Student: The target is the flagellar hook-basal body complex protein FliE from Alphaproteobacteria.

Target sequence: MKPTLTNLKPTTISSPTNQNQIKDIQEDVVSLTPKINYQEDKNFLENIQSAIQDVSDNQVKSAELTKNFELGIENDLTKVMIQQQIASLGFQMTLNVRNKVLSAYKDIINMPV

Starting minibinder: SKKRKKIIKILTKFQKKNLKKNQKKQSSFNDFRSKADSSDPKELEKVIVSALDAIDAIQKTFLKTERLTKRLARELEEEEEEEED

This is the structural model for those sequences.
Amino acid sequence: MKPTLTNLKPTTISSPTNQNQIKDIQEDVVSLTPKINYQEDKNFLENIQSAIQDVSDNQVKSAELTKNFELGIENDLTKVMIQQQIASLGFQMTLNVRNKVLSAYKDIINMPV
Amino acid sequence: SKKRKKIIKILTKFQKKNLKKNQKKQSSFNDFRSKADSSDPKELEKVIVSALDAIDAIQKTFLKTERLTKRLARELEEEEEEEED
Repeated sequence: MKPTLTNLKPTTISSPTNQNQIKDIQEDVVSLTPKINYQEDKNFLENIQSAIQDVSDNQVKSAELTKNFELGIENDLTKVMIQQQIASLGFQMTLNVRNKVLSAYKDIINMPV
Repeated sequence: SKKRKKIIKILTKFQKKNLKKNQKKQSSFNDFRSKADSSDPKELEKVIVSALDAIDAIQKTFLKTERLTKRLARELEEEEEEEED
């Protein structure tokens, strides 16, 4: 059986002591990525829109957490930084989404790339 | 501390500005997608290009935000070293 998420590499910027939290969050990001790969292609563009939205939602969550820290609602700066690293992992997911979009471009217009 | 609060304020402002740009690109993609007819290659090409534009905006935001967050982490480590004295 082929692994669904073989191309996802987390960007490791964090300290080793937060490794368990980062692994749990990486698994969540990784599971979002397969939505494009393993679904039937009944609506390719809808799947791409959903993936872009998921990555964008992580950026929004990061910005909200940062703002809440500025306002004093959130007191844990480590949590803010971990959420920023999760958003940075979305960068790898966007590379996978871009490759899928380019592949679909080739399929739709029958263009050799 | 005052330095920390200033850096967080800059990051918040930066994220808000870039999220607006990303939403604009996503709206263009969604608009082209809803207009696209699967039988018209030109319309599908526009949808694909707009998707690439939205992805590019997201990637640029990630890179800039990551650099700012790394700077914040480094400055926090420097403050901890000063307190050890």

Tutor: Every structure and binding effect here is a computed prediction, and none is an experimental measurement.

Student: The first trial changes the binder's Ile58 to Thr. Ile58 makes a backbone hydrogen bond to the target's Gln59. What does this do to the predicted strength of the complex?

Tutor: It weakens it, and the binder has no reliable modelled position. Threonine keeps the backbone atoms but is smaller and more polar, so the loss probably reflects a need for a hydrophobic side chain.

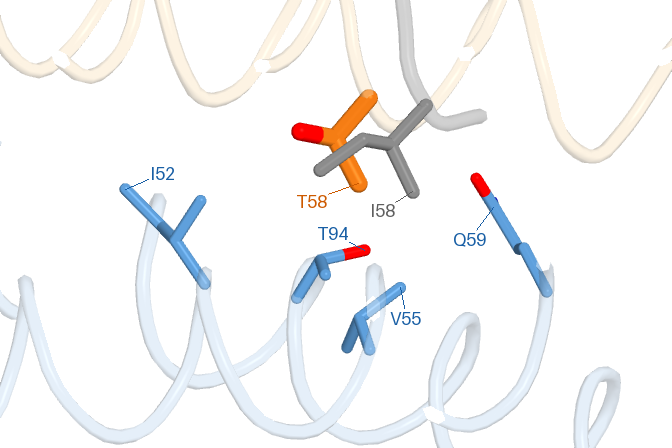
Ile58 to Thr near the target's Val55, Gln59 and Thr94, with the old side chain gray, the new one orange and target residues blue. The close-ups each come from a single predicted structure, whose polar contacts are dashed; the discussion ignores those that don't recur across predictions.

Student: The binder's Leu19 rests against the target's Gln59 and Val60. Does Leu19 to Tyr make the binder less effective?

Tutor: Yes, it is predicted to bind less well, with no dependable placement. A rigid aromatic ring may fit this patch less comfortably than leucine.

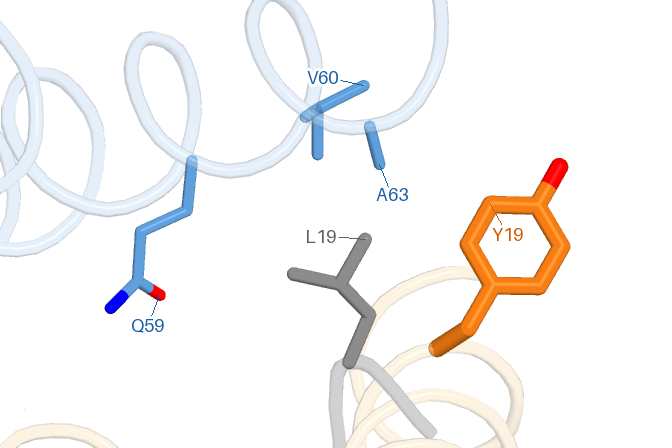
Leu19 to Tyr, overlaid on the earlier pose, beside the target's Gln59, Val60 and Ala63.

Student: The binder's Ile55 sits among the target's Ile52, Thr94, Val97 and Arg98. Does Ile55 to Leu disrupt the association?

Tutor: No, the predicted association improves, and this becomes the running best. Leucine touches the same residues. Elsewhere, the binder's Ser38 meets the target's Tyr38, while its Asn30 loses a hydrogen bond to the target's Gln49 and its Arg33 loses a salt bridge to the target's Glu46. Leucine branches farther from the backbone, which may suit both the helix and this pocket.

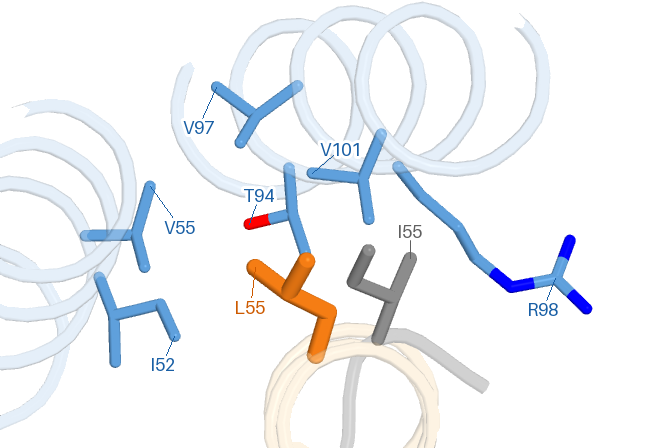
Ile55 to Leu among the target's Ile52, Thr94, Val97 and Arg98.

Student: The binder's Pro41, in its second helix, has no steady target contact. Would Pro41 to Lys tighten or loosen the grip?

Tutor: Loosen it greatly, the prediction says, leaving no trustworthy pose. The contacts don't explain why.

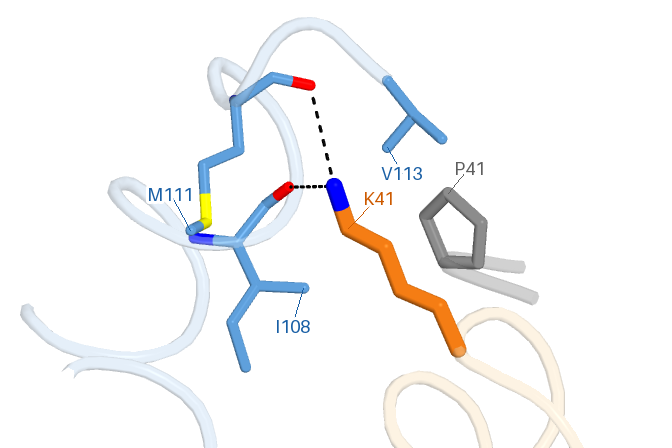
Pro41 to Lys near the target's Ile108, Met111 and Val113.

Student: Next come the binder's Leu44 to Arg, Ile58 to Glu, Phe62 to Met and Lys70 to Arg. On the target, Leu44 touches Leu45 and Ile108; Ile58 now touches Val55 and Thr94; Phe62 meets Asn58, Gln59, Ala87, Gly90 and Phe91; and Lys70 meets Gln84. Could you check whether this makes a stronger partner than the running best?

Tutor: No, a far weaker one is predicted, with no clear placement. Putting charges at hydrophobic contacts is probably costly, as is losing the ring, but the changes can't be judged separately.

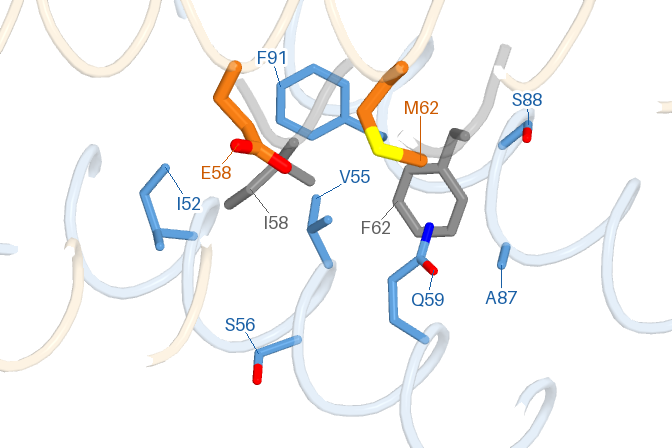
Phe62 to Met and Ile58 to Glu near the target's Val55, Gln59, Ala87 and Phe91.

Student: How would binding shift with only the binder's Phe62 to Pro, replacing that ring beside the target's Gly90 and Phe91?

Tutor: It is predicted to weaken sharply, and no convincing pose emerges. Glycine has no side chain, so it leaves room for a ring to lie against the target's helix. Proline likely leaves that space empty and kinks the binder's helix too.

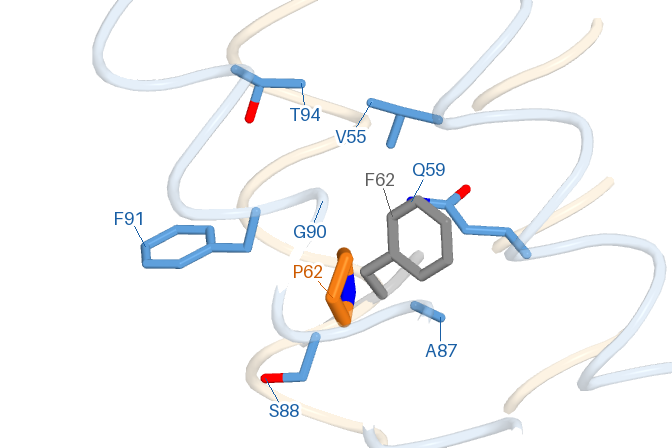
Phe62 to Pro facing the target's Ala87, Gly90 and Phe91.

Student: The binder's Phe29 lies against the target's Ile48, Gln49 and Ile52. What does Phe29 to Asp do to the strength of the complex?

Tutor: It weakens it greatly in the prediction, and the placement becomes uncertain. A short, charged side chain is presumably a poor cover for those isoleucines.

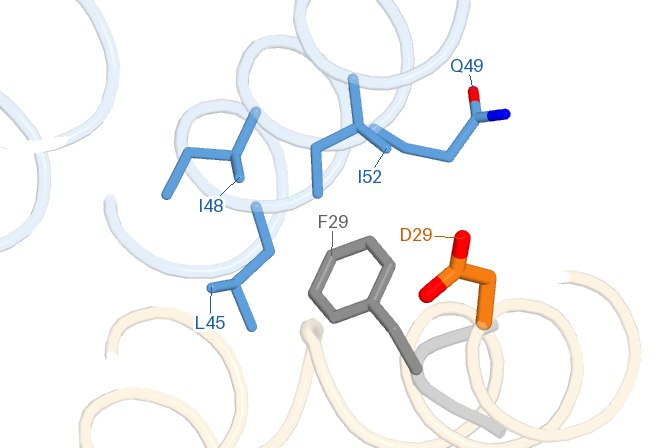
Phe29 to Asp, overlaid on the earlier pose, near the target's Ile48, Gln49 and Ile52.

Student: The binder's Ile8 touches the target's Phe69 and Glu70, and its Leu19 still touches the target's Gln59 and Val60. Do Ile8 to Val and Leu19 to Gln make it less effective?

Tutor: Yes, much less effective by prediction, without a reliable pose. Valine shortens one hydrophobic contact and glutamine makes the other polar; either or both could be responsible.

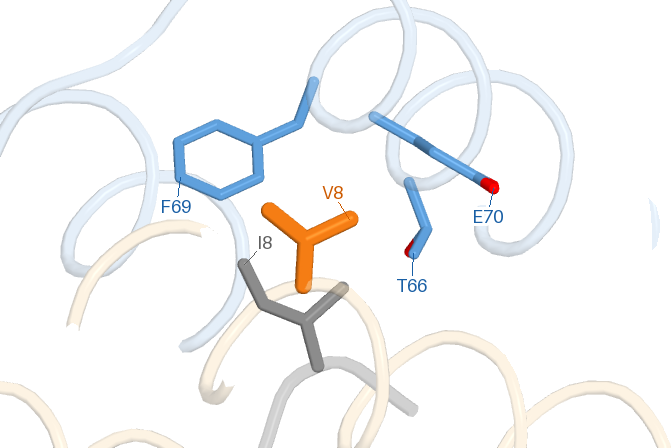
Ile8 to Val beside the target's Thr66, Phe69 and Glu70.

Student: The binder's Ala73 only grazes the target's Leu77, Val80 and Met81. Does Ala73 to Lys disrupt the association?

Tutor: No, the predicted association is about the same, so the running best stays. Lysine lies against the target's Met81, perhaps with its charged tip in water, but brings no evident benefit.

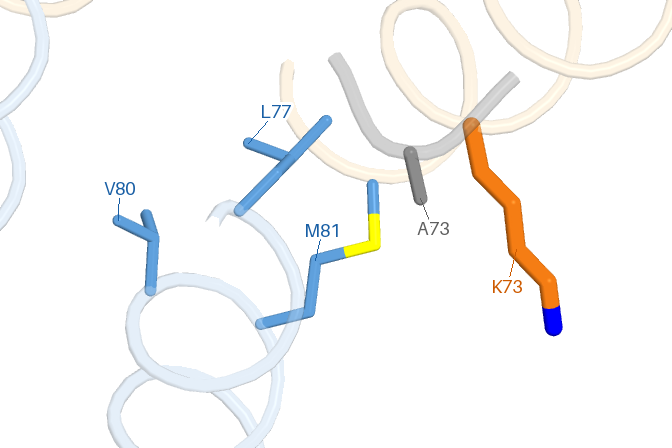
Ala73 to Lys near the target's Leu77, Val80 and Met81.

Student: The binder's Val49 makes no lasting contact with the target. Would Val49 to Ala tighten or loosen the grip?

Tutor: Tighten it, according to the prediction, and the change is carried forward. Alanine makes no steady contact either, but the binder's Ile48 gains one with the target's Phe44, while its Ser38 leaves the target's Tyr38. Alanine favors helices more than valine does, so the benefit may come through the binder's own structure.

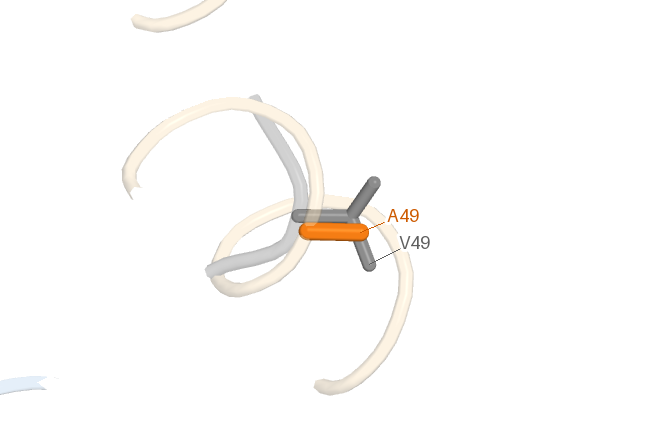
Val49 to Ala, with no target residue close enough to draw.

Student: Now take the binder's Leu11 to Met, Gln26 to Asn, Asn30 to Glu and Glu66 to Gln. On the target, Leu11 touches Thr66; Gln26 touches Ile52 and hydrogen-bonds to Gln53 and Ser56; Asn30 brushes Gln49; and Glu66 meets Ala87 and Ser88. Does the target get a stronger partner?

Tutor: No, a much weaker predicted partner, with no settled position. Asparagine may be too short for Gln26's hydrogen bonds, though nothing isolates that change.

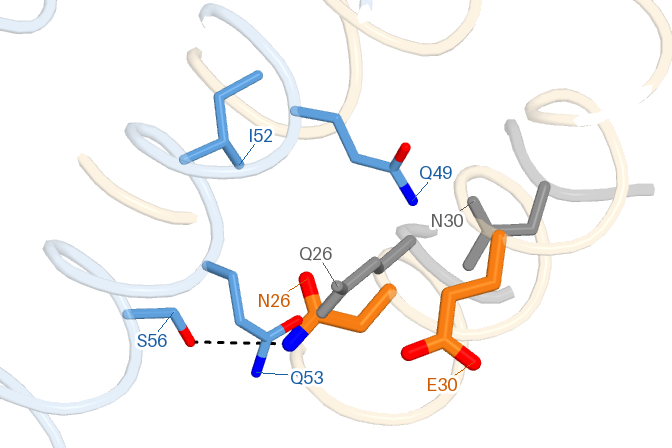
Gln26 to Asn and Asn30 to Glu near the target's Gln49, Ile52, Gln53 and Ser56.

Student: The binder's Glu45 rests on the target's Tyr105. How would binding shift with Glu45 to Ala?

Tutor: It is expected to weaken greatly. Alanine still touches Tyr105, but the pose moves: the binder's Arg33 stops packing against the target's Gln49, and its Ile58 and Gln59 leave the target's Thr94. The local contact doesn't explain that movement.

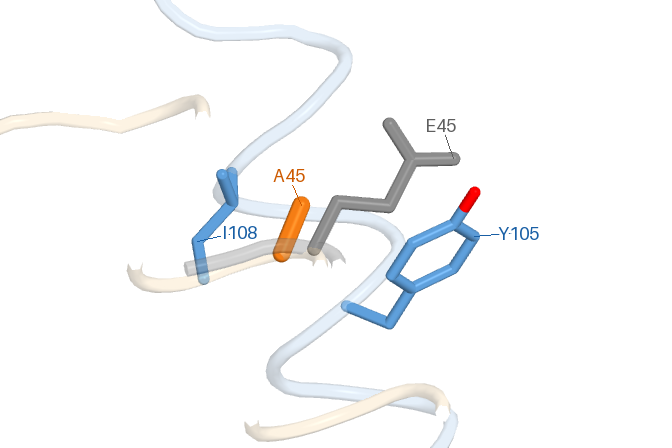
Glu45 to Ala beside the target's Tyr105 and Ile108.

Student: The binder's Lys5 has no steady target contact. What does Lys5 to Met do to the strength of the complex?

Tutor: It weakens it in the prediction. Methionine reaches the target's Glu70, but the binder's Lys70 loses the target's Gln84, and its Leu76 loses the target's Val80. A positive charge may suit the neighborhood of that glutamate better, even without touching it.

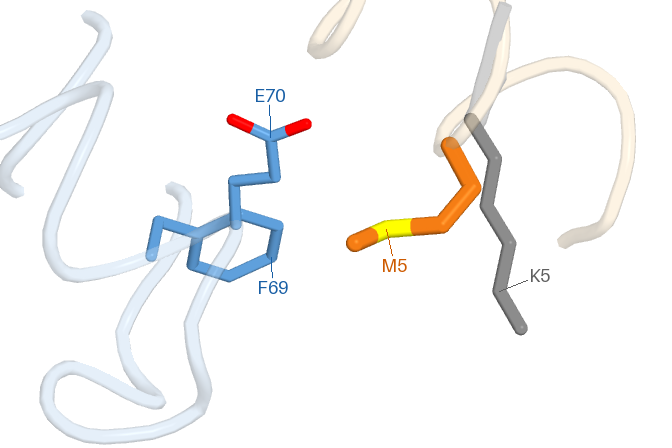
Lys5 to Met, with the old binder overlaid on the new pose, near the target's Phe69 and Glu70.

Student: Consider the binder's Arg4 to Lys, Leu11 to Met, Leu55 to Glu and Gln59 to Glu. On the target, Arg4 hydrogen-bonds to Asn75, Leu11 touches Thr66, Leu55 fills the pocket by Ile52 and Val97, and Gln59 meets Phe91 and Thr94. Is the binder less effective?

Tutor: Yes, far less effective in the prediction, with no credible pose. Burying glutamates against a largely hydrophobic surface is a plausible cause, although the other changes could contribute.

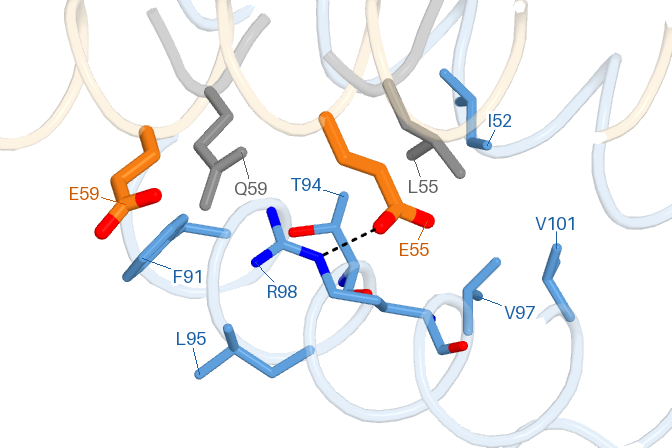
Leu55 to Glu and Gln59 to Glu near the target's Ile52, Phe91, Thr94 and Val97.

Student: What about the binder's Gln26 to Ser, Phe29 to Met, Ala51 to Trp and Glu66 to Arg? On the target, Gln26 bonds to Gln53 and Ser56, Phe29 covers Ile48 and Ile52, Ala51 skims those isoleucines, and Glu66 meets Ala87 and Ser88. Is the association disrupted?

Tutor: Yes, severely, the prediction says, and the placement is unresolved. Serine and methionine may give up useful contacts, and tryptophan may crowd a tight space, but their effects can't be separated.

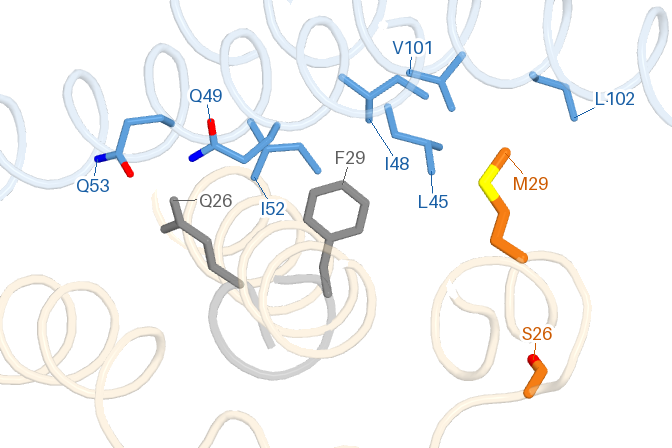
Phe29 to Met and Gln26 to Ser, overlaid on the earlier pose, near the target's Ile48, Ile52 and Gln53.

Student: Next are the binder's Ser38 to Pro, Pro41 to Lys, Ile58 to Leu and Gln59 to Ala. Ser38, in the loop, and Pro41 have no steady contacts. Ile58 touches the target's Val55 and Thr94, and Gln59 its Phe91 and Thr94. Would these tighten or loosen the grip?

Tutor: Tighten it, by prediction, and all four enter the running best. Pro38 has no steady contact. Lys41 touches the target's Ile109 and hydrogen-bonds to its backbone. Leu58 meets the target's Val55 and Gln59, and Ala59 keeps Phe91 and Thr94. The binder's Phe62 gains the target's Val55, while its Lys70 loses the target's Gln84.

Leucine and alanine may let the helices fit more closely, but no single change earns the credit. Pro41 to Lys fared badly alone, so its effect seems to depend on the surrounding sequence.

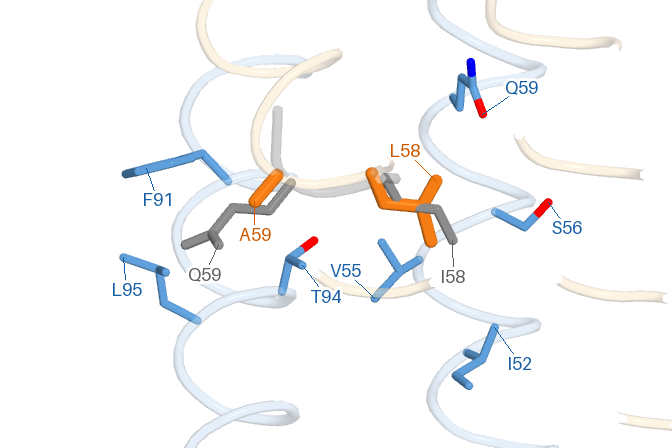
Ile58 to Leu and Gln59 to Ala near the target's Val55, Gln59, Phe91 and Thr94.

Student: Suppose the binder takes Pro38 to Ser, Leu55 to Ile, Leu58 to Ile and Ala59 to Gln, restoring starting residues. Pro38 has no steady contact, while the others line the target's surface around Ile52, Val55, Phe91 and Thr94. Is that a stronger partner?

Tutor: No, a far weaker one is predicted, with no dependable pose. Lys41 remains, so it evidently isn't sufficient. The result fits the earlier preference for leucine at binder position 55, without isolating it.

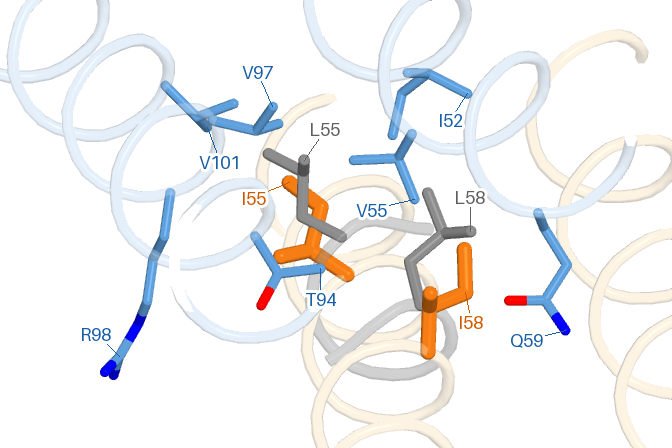
Leu55 to Ile and Leu58 to Ile near the target's Ile52, Val55, Thr94 and Val97.

Student: The binder's Lys9 has no lasting target contact. How would binding shift with Lys9 to Arg?

Tutor: It is predicted to stay about level, and the change isn't kept. Arginine preserves the charge and also makes no steady contact, which may be why little happens, though the binder's Leu44 loses the target's Ile108.

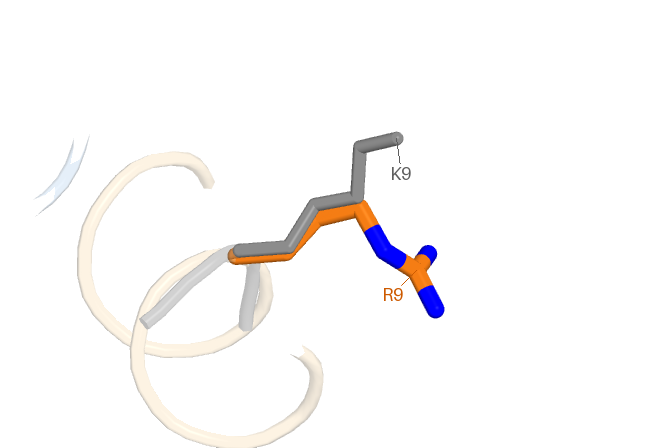
Lys9 to Arg, with no target residue near enough to show.

Student: The binder's Glu45 still touches the target's Tyr105, and its Glu78 has no steady contact. What do Glu45 to Ala and Glu78 to Ile do to the strength of the complex?

Tutor: They strengthen it in the prediction, and both are kept. Ala45 touches Tyr105, and Ile78 has no steady partner, so the contacts don't explain the gain. Glu45 to Ala did badly earlier; the difference could come from Ile78 or from the changes adopted since.

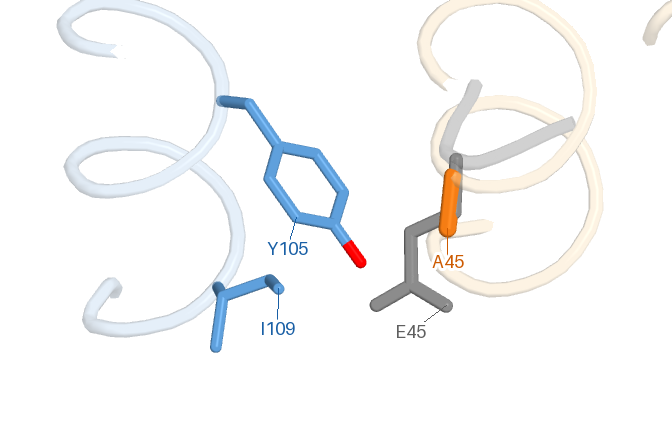
Glu45 to Ala beside the target's Tyr105 and Ile109.

Student: Which design is best overall?

Tutor: That last one, predicted to bind far better than the start, with a confidently modelled interface.

Final sequence: SKKRKKIIKILTKFQKKNLKKNQKKQSSFNDFRSKADPSDKKELAKVIASALDALDALAKTFLKTERLTKRLARELEIEEEEEED

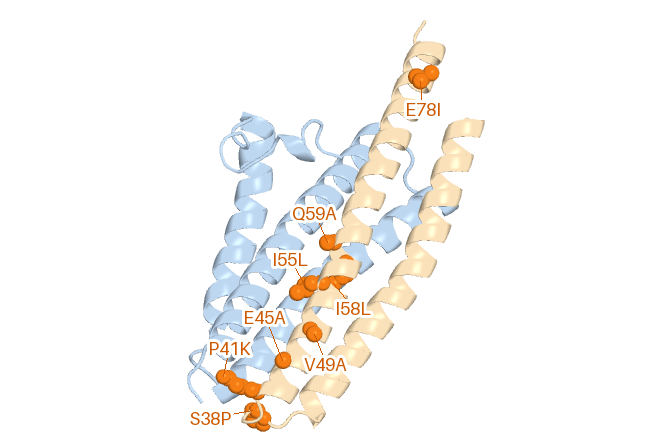
The final complex, with the target pale blue, the binder pale orange and side chains that differ from the start as orange spheres.

Student: So what does this target want from a binder?

Tutor: The predictions favor two helices laying hydrophobic side chains along the target's helices. At the center, they favor leucine at binder position 55, against the target's Ile52, Thr94, Val97 and Arg98, and phenylalanine at 62, over its Gly90 and Phe91. The binder's Leu58 and small Ala59 fit between them, though those were adopted only as part of a group. On the first helix, they favor keeping Phe29 against the target's Ile48 and Ile52, and Leu19 against its Gln59.

Polar contacts flank this packing in the final model. The binder's Thr12 hydrogen-bonds to the target's Glu70, Gln15 to its Ser62 and Thr66, Gln26 to its Ser56, and Lys41 to the backbone of its Ile109 and Met111. The binder's Asp56 forms a salt bridge with the target's Arg98. None of these bonds is shown individually to be essential.

The predictions argue against charged or polar replacements at binder positions 29, 55 and 58, proline at 62, tyrosine at 19 and methionine at 5. Away from the interface, they favor alanine over valine at 49. Lys41 and Ala45 are favored only in combination with other changes, so each needs judging in the design that will carry it.